# Reading a nanobody interface, one substitution at a time

The target is a DUF465 domain-containing protein from Rhodospirillaceae, or possibly one domain of it, and the binder is a 124-residue nanobody.

Target sequence: MMSRYAQVEALRMVHNQLDLEVQEEIQRPCPDGVRLRRLKSQKLEIKDRISRLMAQRGLATRAIFR

Starting nanobody: QVKLEESGGGLVQAGGSLRLSCAASERTFSRANVAWFRQAPGAEREFVAVILRIGGLTYYADSVKGRFTISRDNAKVTVYLQMNNLKREDTAVYFCAVTDSVAGAFDPDEYDYWGQGTQVTVSS

Backbone model:
């Protein structure tokens, strides 16, 4: 089993990778708007998941990601 | 509709190795998050390993880290699980599964399509 801490750390790494892909797409000569929206939606999904995982410890995560 | 087919299971002595394969019927498989889960008799299905579509990142359950390696061959539309130094506790039916959800990649309830499973039995 991955611990809750390990899952949060993995999700943070994925969020960082998504940020890199967003920045790379923005810098292209003709950025793909559909791809950008999908990448940003995935980033939000990850932030929401991290918030739920942290809330299971009895600590509330304020709306840092919205 | 995605169809998944696992293979490579079998009986092996403790300390031995096996390589599982998960082949898909559609090329969209190469753009999916693919995971292995396992279920021992009387137990709930548990996460083993995942390879994400995002950056090819891989993650493992603590119990298999350092012994199992997940990889993807995009040309063959196949995902592999190399299992080394097998232990009796690794005995289970192994399932491959796919999801579009990166955030839910560690949770079996987040997976949409499942293979039929392949039995791995580790003897002492």
């Amino acid at each position: 089993m991955m611990s809750r801490y390990a899952q949060v750390e993995a999700l943070r790494m994925v969020h960082n990778q998504l940020d890199l892909e967003v920045q790379e797409e923005i810098q292209r000569p003709c950025p793909d708007g559909v791809r950008l929206r999908r990448l940003k939606s995935q980033k939000l999904e990850i932030k929401d998941r991290i918030s739920r995982l942290m809330a299971q410890r009895g600590l509330a995560t304020r709306a840092i990601f919205r | 509709q995605v169809k998944l087919e696992e293979s490579g299971g079998g009986l092996v002595q403790a300390g031995g190795s096996l390589r599982l394969s998960c082949a898909a019927s559609e090329r969209t498989f190469s753009r999916a998050n693919v995971a292995w889960f396992r279920q021992a008799p009387g137990a709930e299905r548990e996460f083993v390993a995942v390879i994400l579509r995002i950056g090819g990142l891989t993650y493992y359950a603590d119990s298999v880290k350092g012994r199992f390696t997940i990889s993807r061959d995009n040309a063959k539309v196949t995902v592999y699980l190399q299992m080394n130094n097998l232990k009796r506790e690794d005995t289970a039916v192994y399932f491959c599964a796919v999801t579009d959800s990166v955030a839910g990649a560690f949770d079996p309830d987040e997976y949409d399509y499942w293979g039929q499973g392949t039995q791995v039995t580790v003897s002492s």

Numbering runs sequentially along each chain and follows no antibody scheme. Every structure and binding effect here is a model prediction, not an experimental finding.

The starting design sits on a mostly helical surface. In the binder's CDR3, F106 lies against target M2, Q7, A10 and L11, V102 touches V14, and A103 meets E45, I46 and R49. Binder S101 hydrogen-bonds to target E45, and binder D107 forms a salt bridge with target R49. In CDR2, I54, L57 and Y59 cover the target's helix from A10 to L18, while R53 lies near target R38. Framework residues F47 and A61 touch the target's opening methionines.

Each trial makes one substitution in the reference, the best design so far, which is initially the starting nanobody.

## 1. Position 106, CDR3

Is predicted binding lost with F to I at position 106?

Yes, it declines sharply. The phenylalanine spans target M2, Q7, A10 and L11, whereas the isoleucine variant cannot be placed reliably. A smaller, branched side chain probably cannot replace the flat ring.

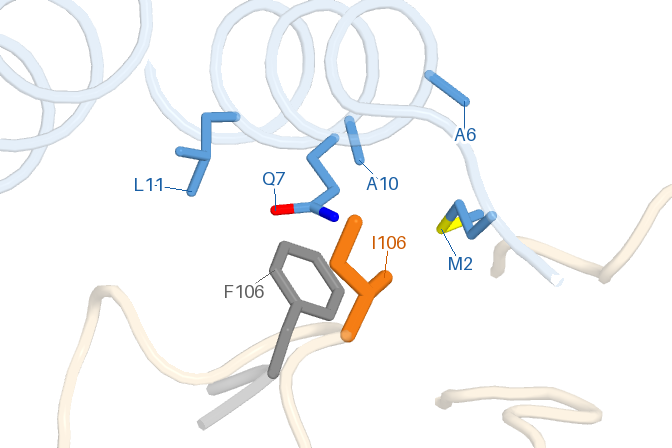
F to I at position 106 near target M2, Q7, A10 and L11, with the old side chain gray, the new one orange and target residues blue. Each close-up shows one of several predicted models, with close polar atoms joined by dashes; the text goes by what most predictions agree on, which may be fewer bonds.

## 2. Position 103, CDR3

Which better describes the variant with A to Y at position 103: a stronger predicted binder than the reference, or a weaker one?

A weaker one. Alanine's methyl group rests against target E45, I46 and R49. With tyrosine, the model finds no convincing arrangement of the complex, which suggests too little room for the ring.

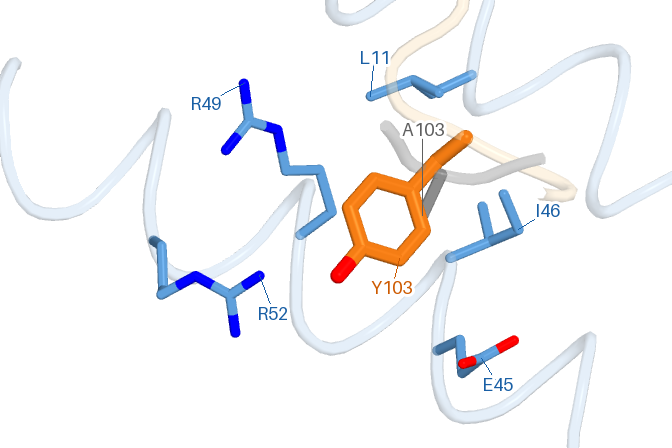
A to Y at position 103, with target E45, I46 and R49.

## 3. Position 53, CDR2

Is predicted binding enhanced by R to W at position 53?

Yes, greatly. Arginine puts a positive charge near target R38, while tryptophan lies against R38, L39 and Q42. Relief of repulsion and a broad ring surface may both help. Elsewhere, binder L52 reaches target V14, and binder R31 gains a backbone hydrogen bond to R38, though this brings like charges close. This variant becomes the reference.

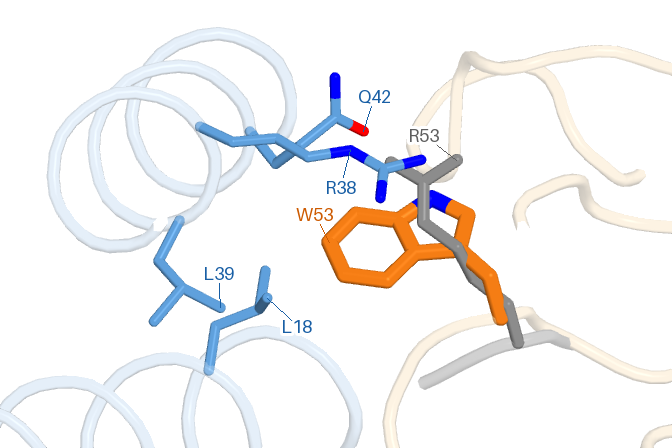
R to W at position 53, with target R38, L39 and Q42.

## 4. Position 106, CDR3

In deciding what to keep, should we expect F to S at position 106 to bind worse than the reference?

Yes, far worse. The model cannot settle on a placement for this variant. Small, polar serine presumably leaves bare the largely nonpolar patch that phenylalanine covers at target M2, Q7, A10 and L11.

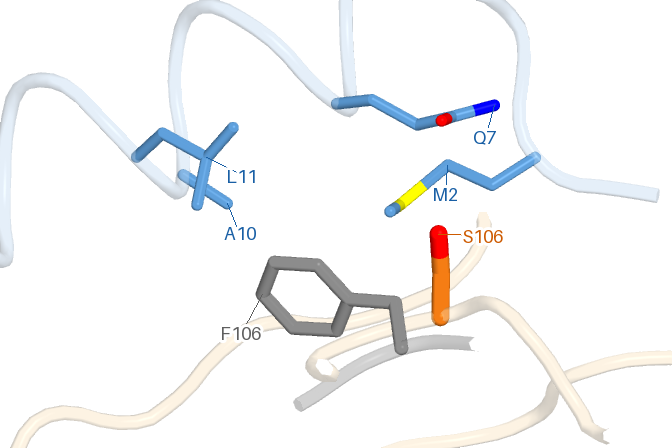
F to S at position 106, with target M2, Q7, A10 and L11.

## 5. Position 102, CDR3

Is predicted binding lost with V to I at position 102?

No, it improves. In the current reference, valine touches target V14 and I46, and its backbone hydrogen-bonds to Q42. Isoleucine keeps all this and also rests against L18 and Q42, so its extra carbon appears to fill spare room between helical segments. The new reference carries W53 and I102.

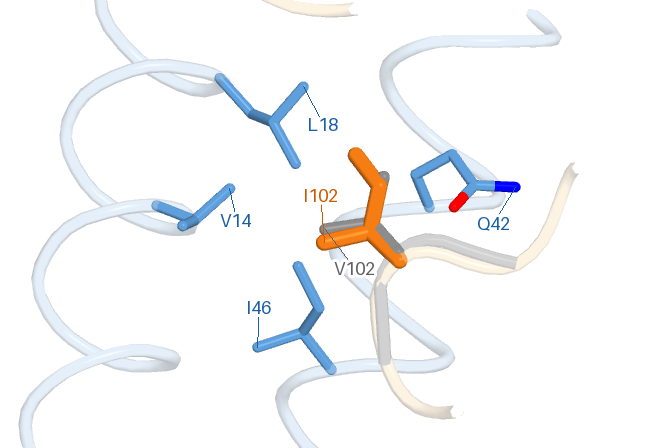
V to I at position 102, with target V14, L18, Q42 and I46.

## 6. Position 100, CDR3

Does D to L at position 100 give a stronger or a weaker predicted binder?

A weaker one. Aspartate forms a salt bridge with target R38 and hydrogen-bonds to Q42 through both backbone and side chain. Leucine only grazes these residues. Its hydrocarbon side chain offers neither charge nor hydrogen bonding, which likely explains the decline.

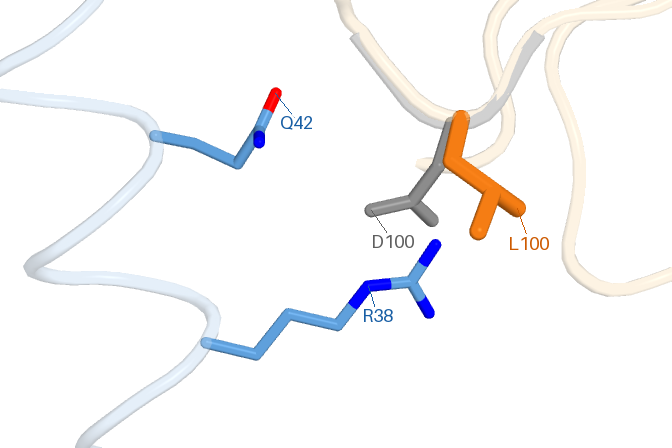
D to L at position 100, with target R38 and Q42.

## 7. Position 31, CDR1

Is predicted binding enhanced by R to K at position 31?

No, it is essentially unaltered. Lysine keeps the backbone hydrogen bond to target R38. The close approach of like charges disappears, but lysine is still positive and no benefit shows. The reference keeps R31.

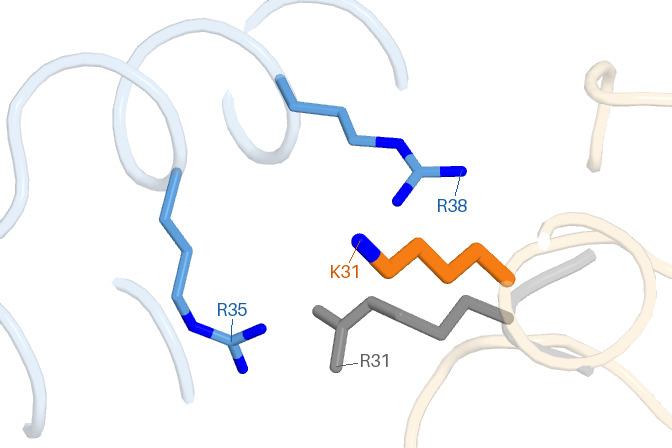
R to K at position 31, with target R35 and R38.

## 8. Position 32, CDR1

Should we expect the variant with A to G at position 32 to bind worse than the reference?

No, about the same. Neither residue makes lasting contact with the target, and any added loop flexibility seems to matter little. Alanine stays.

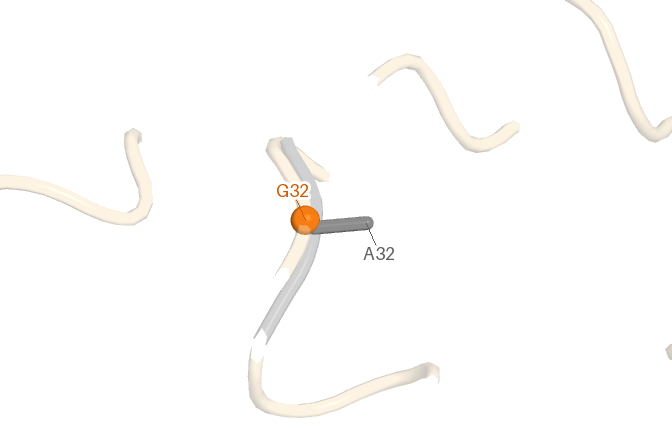
A to G at position 32, with no target residue close enough to draw.

## 9. Position 103, CDR3

Is predicted binding lost with A to P at position 103?

Yes, it declines. Like alanine, proline touches target E45, I46 and R49. However, binder S101 loses its hydrogen bond to E45, while binder Y59 gains one to the backbone of target A10. Proline's larger, rigid ring may disturb a closely fitted loop.

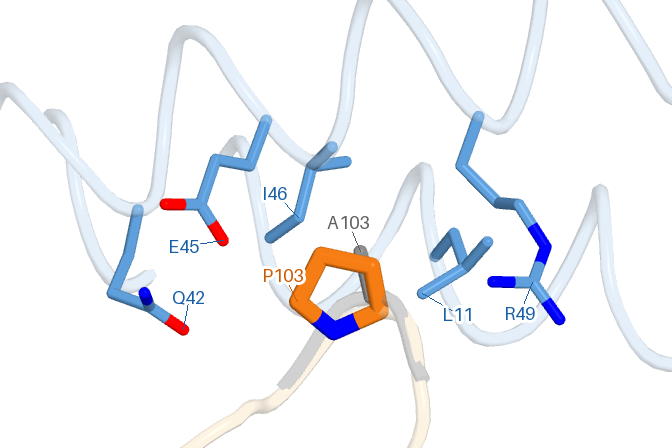
A to P at position 103, with target E45, I46 and R49.

## 10. Position 103, CDR3

Which better describes A to H at position 103: stronger predicted binding, or weaker?

Much weaker. Histidine keeps alanine's neighbors and even adds a hydrogen bond to target R49, but binder S101 again loses its bond to E45. The new bond apparently cannot pay for fitting a ring into this space.

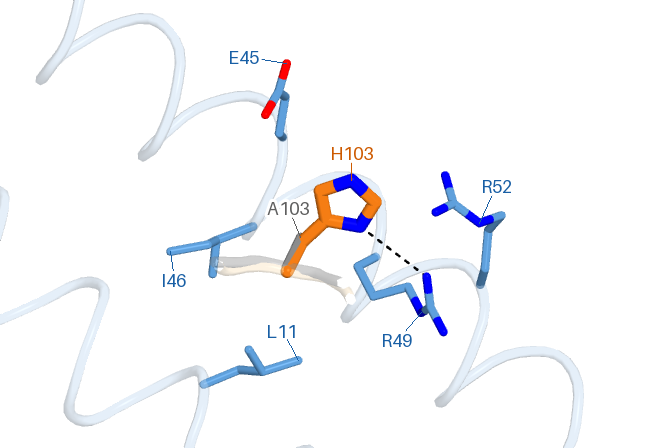
A to H at position 103, with target E45, I46 and R49.

## 11. Position 30, CDR1

Is predicted binding enhanced by S to R at position 30?

No, it is practically unchanged. Serine does not consistently engage the target, and neither does the much longer arginine, so the added charge seems to have no partner. The substitution is not kept.

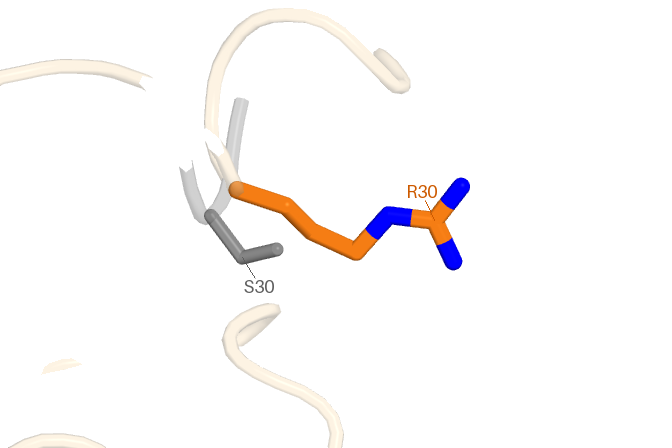
S to R at position 30, with no target residue close enough to draw.

## 12. Position 52, CDR2

Before choosing between them, should we expect L to V at position 52 to bind worse than the reference?

Yes, worse. Leucine reaches target V14, whereas valine seems too short to do so. Binder I102 also loses its side-chain contact with target Q42, hinting that L52 supports the fit nearby.

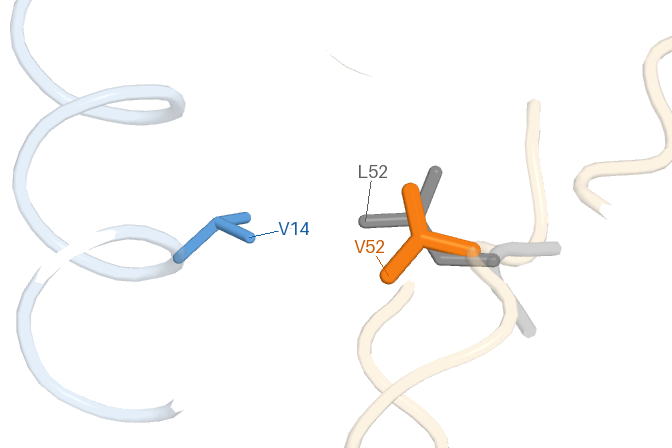
L to V at position 52, with target V14.

## 13. Position 103, CDR3

Is predicted binding lost with A to W at position 103?

Yes, it falls steeply, and the complex has no dependable modelled arrangement. The largest side chain presumably cannot fit where alanine meets target E45, I46 and R49.

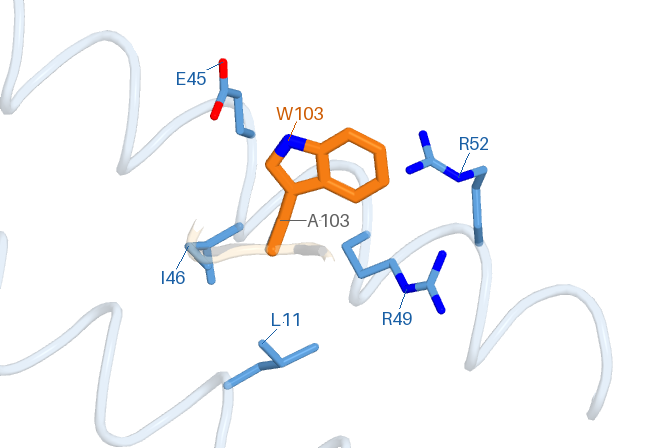
A to W at position 103, with target E45, I46 and R49.

## 14. Position 53, CDR2

Does W to R at position 53 give a stronger or a weaker predicted binder?

A far weaker one. The restored arginine hydrogen-bonds to target Q42 but gives up the ring's contacts with R38 and L39. Binder R31 loses its bond to R38, L52 leaves V14, and L57 leaves Q17. New contacts from binder I54 and Y59 do not compensate, so tryptophan appears to matter with I102 present too.

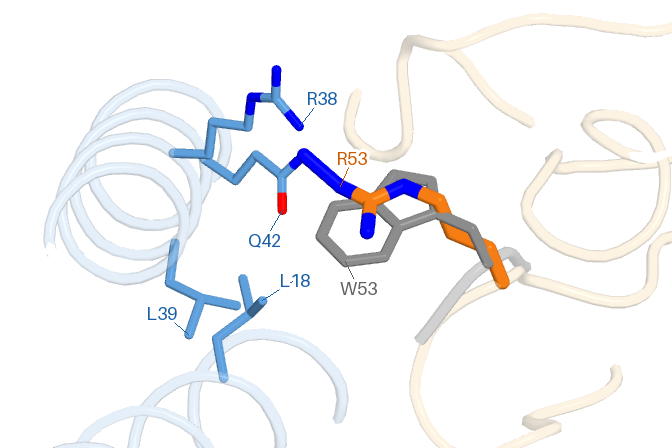
W to R at position 53, with target R38, L39 and Q42.

## 15. Position 106, CDR3

Is predicted binding enhanced by F to L at position 106?

No, it is greatly diminished. Leucine holds target M2 and Q7 but misses A10 and L11, and binder F47 and A61 lose touch with the target's opening methionines. Hydrophobicity alone seems insufficient without the ring's shape and reach.

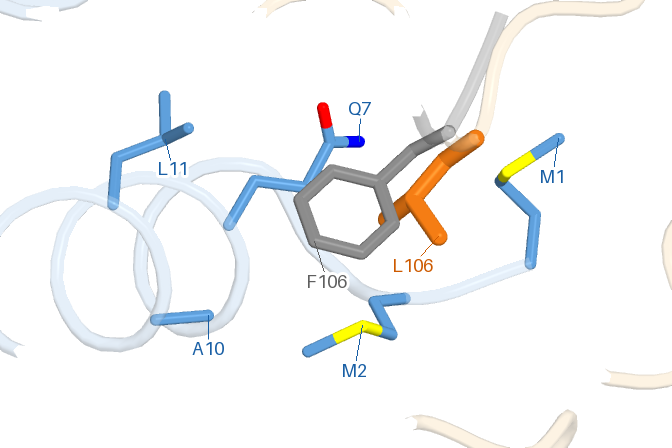
F to L at position 106, with target M2, Q7, A10 and L11.

## 16. Position 101, CDR3

Should we expect the variant with S to H at position 101 to bind worse than the reference?

Yes, worse. Serine hydrogen-bonds to target E45, which histidine merely brushes. Binder W53 trades target R38 for L18, binder R31 loses its bond to R38, and contacts at binder I54 and Y59 shift. The bulkier residue may unsettle the interface as well as costing a bond.

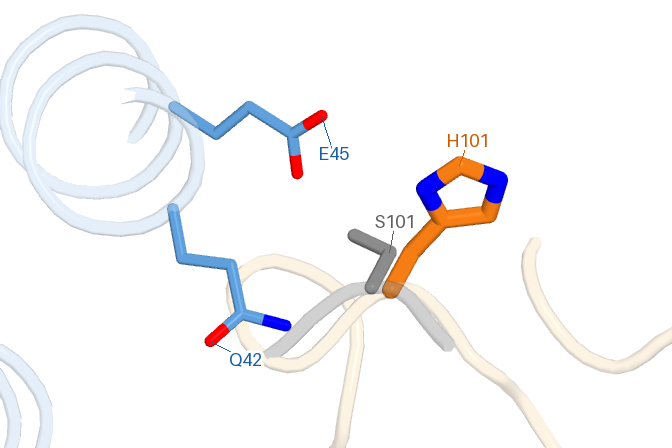
S to H at position 101, with target Q42 and E45.

## 17. Position 53, CDR2

Is predicted binding lost with W to L at position 53?

Yes, it drops sharply. Leucine keeps none of tryptophan's hold on target R38, L39 and Q42. Binder R31 and S101 lose their hydrogen bonds and I102 leaves target L18, although I54 and Y59 gain contacts. Since leucine is also uncharged, tryptophan's advantage probably goes beyond removing repulsion.

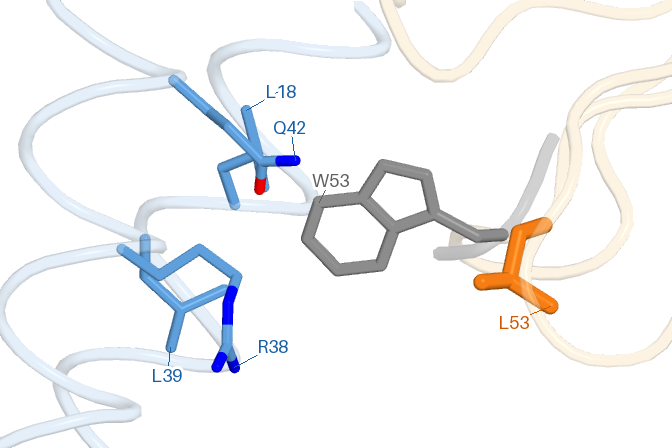
W to L at position 53, with target R38, L39 and Q42.

## 18. Position 107, CDR3

Which better describes D to S at position 107: stronger predicted binding, or weaker?

Neither; it is about equivalent. The salt bridge to target R49 disappears, and serine forms nothing lasting in its place. The contacts do not explain why this costs so little. The reference keeps D107.

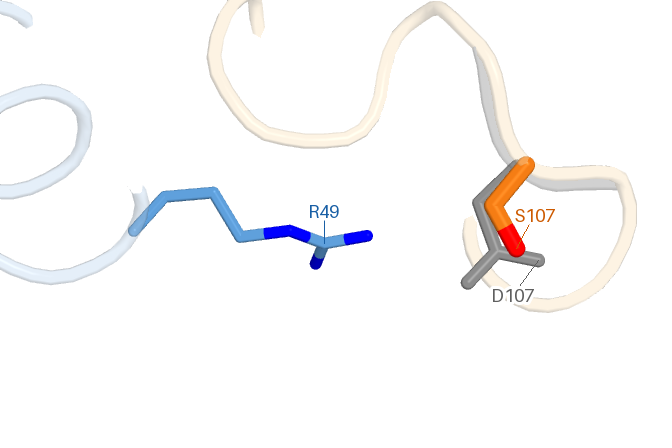
D to S at position 107, with target R49.

## 19. Position 103, CDR3

Is predicted binding enhanced by A to V at position 103?

No, it is strongly diminished. Valine still touches target E45, I46 and R49, but binder R31 and W53 lose target R38, and L52 loses V14, while Y59 gains contacts. Even modest extra bulk here may shift the nanobody enough to loosen other loops.

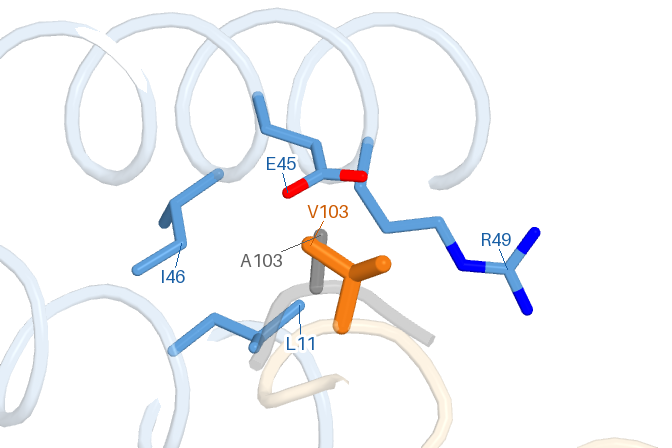
A to V at position 103, with target E45, I46 and R49.

## The resulting design

The best design overall carries R to W at position 53 and V to I at position 102. It is predicted to bind far better than the starting nanobody, and its interface is modelled with confidence.

Final nanobody: QVKLEESGGGLVQAGGSLRLSCAASERTFSRANVAWFRQAPGAEREFVAVILWIGGLTYYADSVKGRFTISRDNAKVTVYLQMNNLKREDTAVYFCAVTDSIAGAFDPDEYDYWGQGTQVTVSS

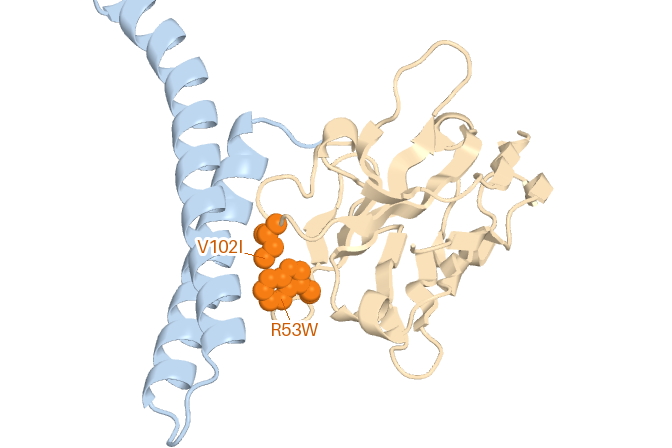
The whole final complex, with the target pale blue, the binder pale orange and the side chains that differ from the start as orange spheres.

## What does this target want from a binder?

The predictions favor large aromatic side chains at two binder positions: W53 against target R38, L39 and Q42, and F106 across target M2, Q7, A10 and L11. They also favor aliphatic residues with enough reach, namely I102 among target V14, L18, Q42 and I46, and L52 against V14.

Polar contacts differ in value. The predictions favor D100, paired with target R38 and Q42, and a small hydrogen-bonding S101 beside target E45. They are largely indifferent to losing the D107 salt bridge, and to the substitutions tried at binder positions 30 to 32.

At binder position 103, the predictions favor alanine over every larger residue tried, even those that keep the same neighbors. They argue against adding bulk there or at 101, giving up the rings at 53 and 106, shortening 52, or making 100 nonpolar.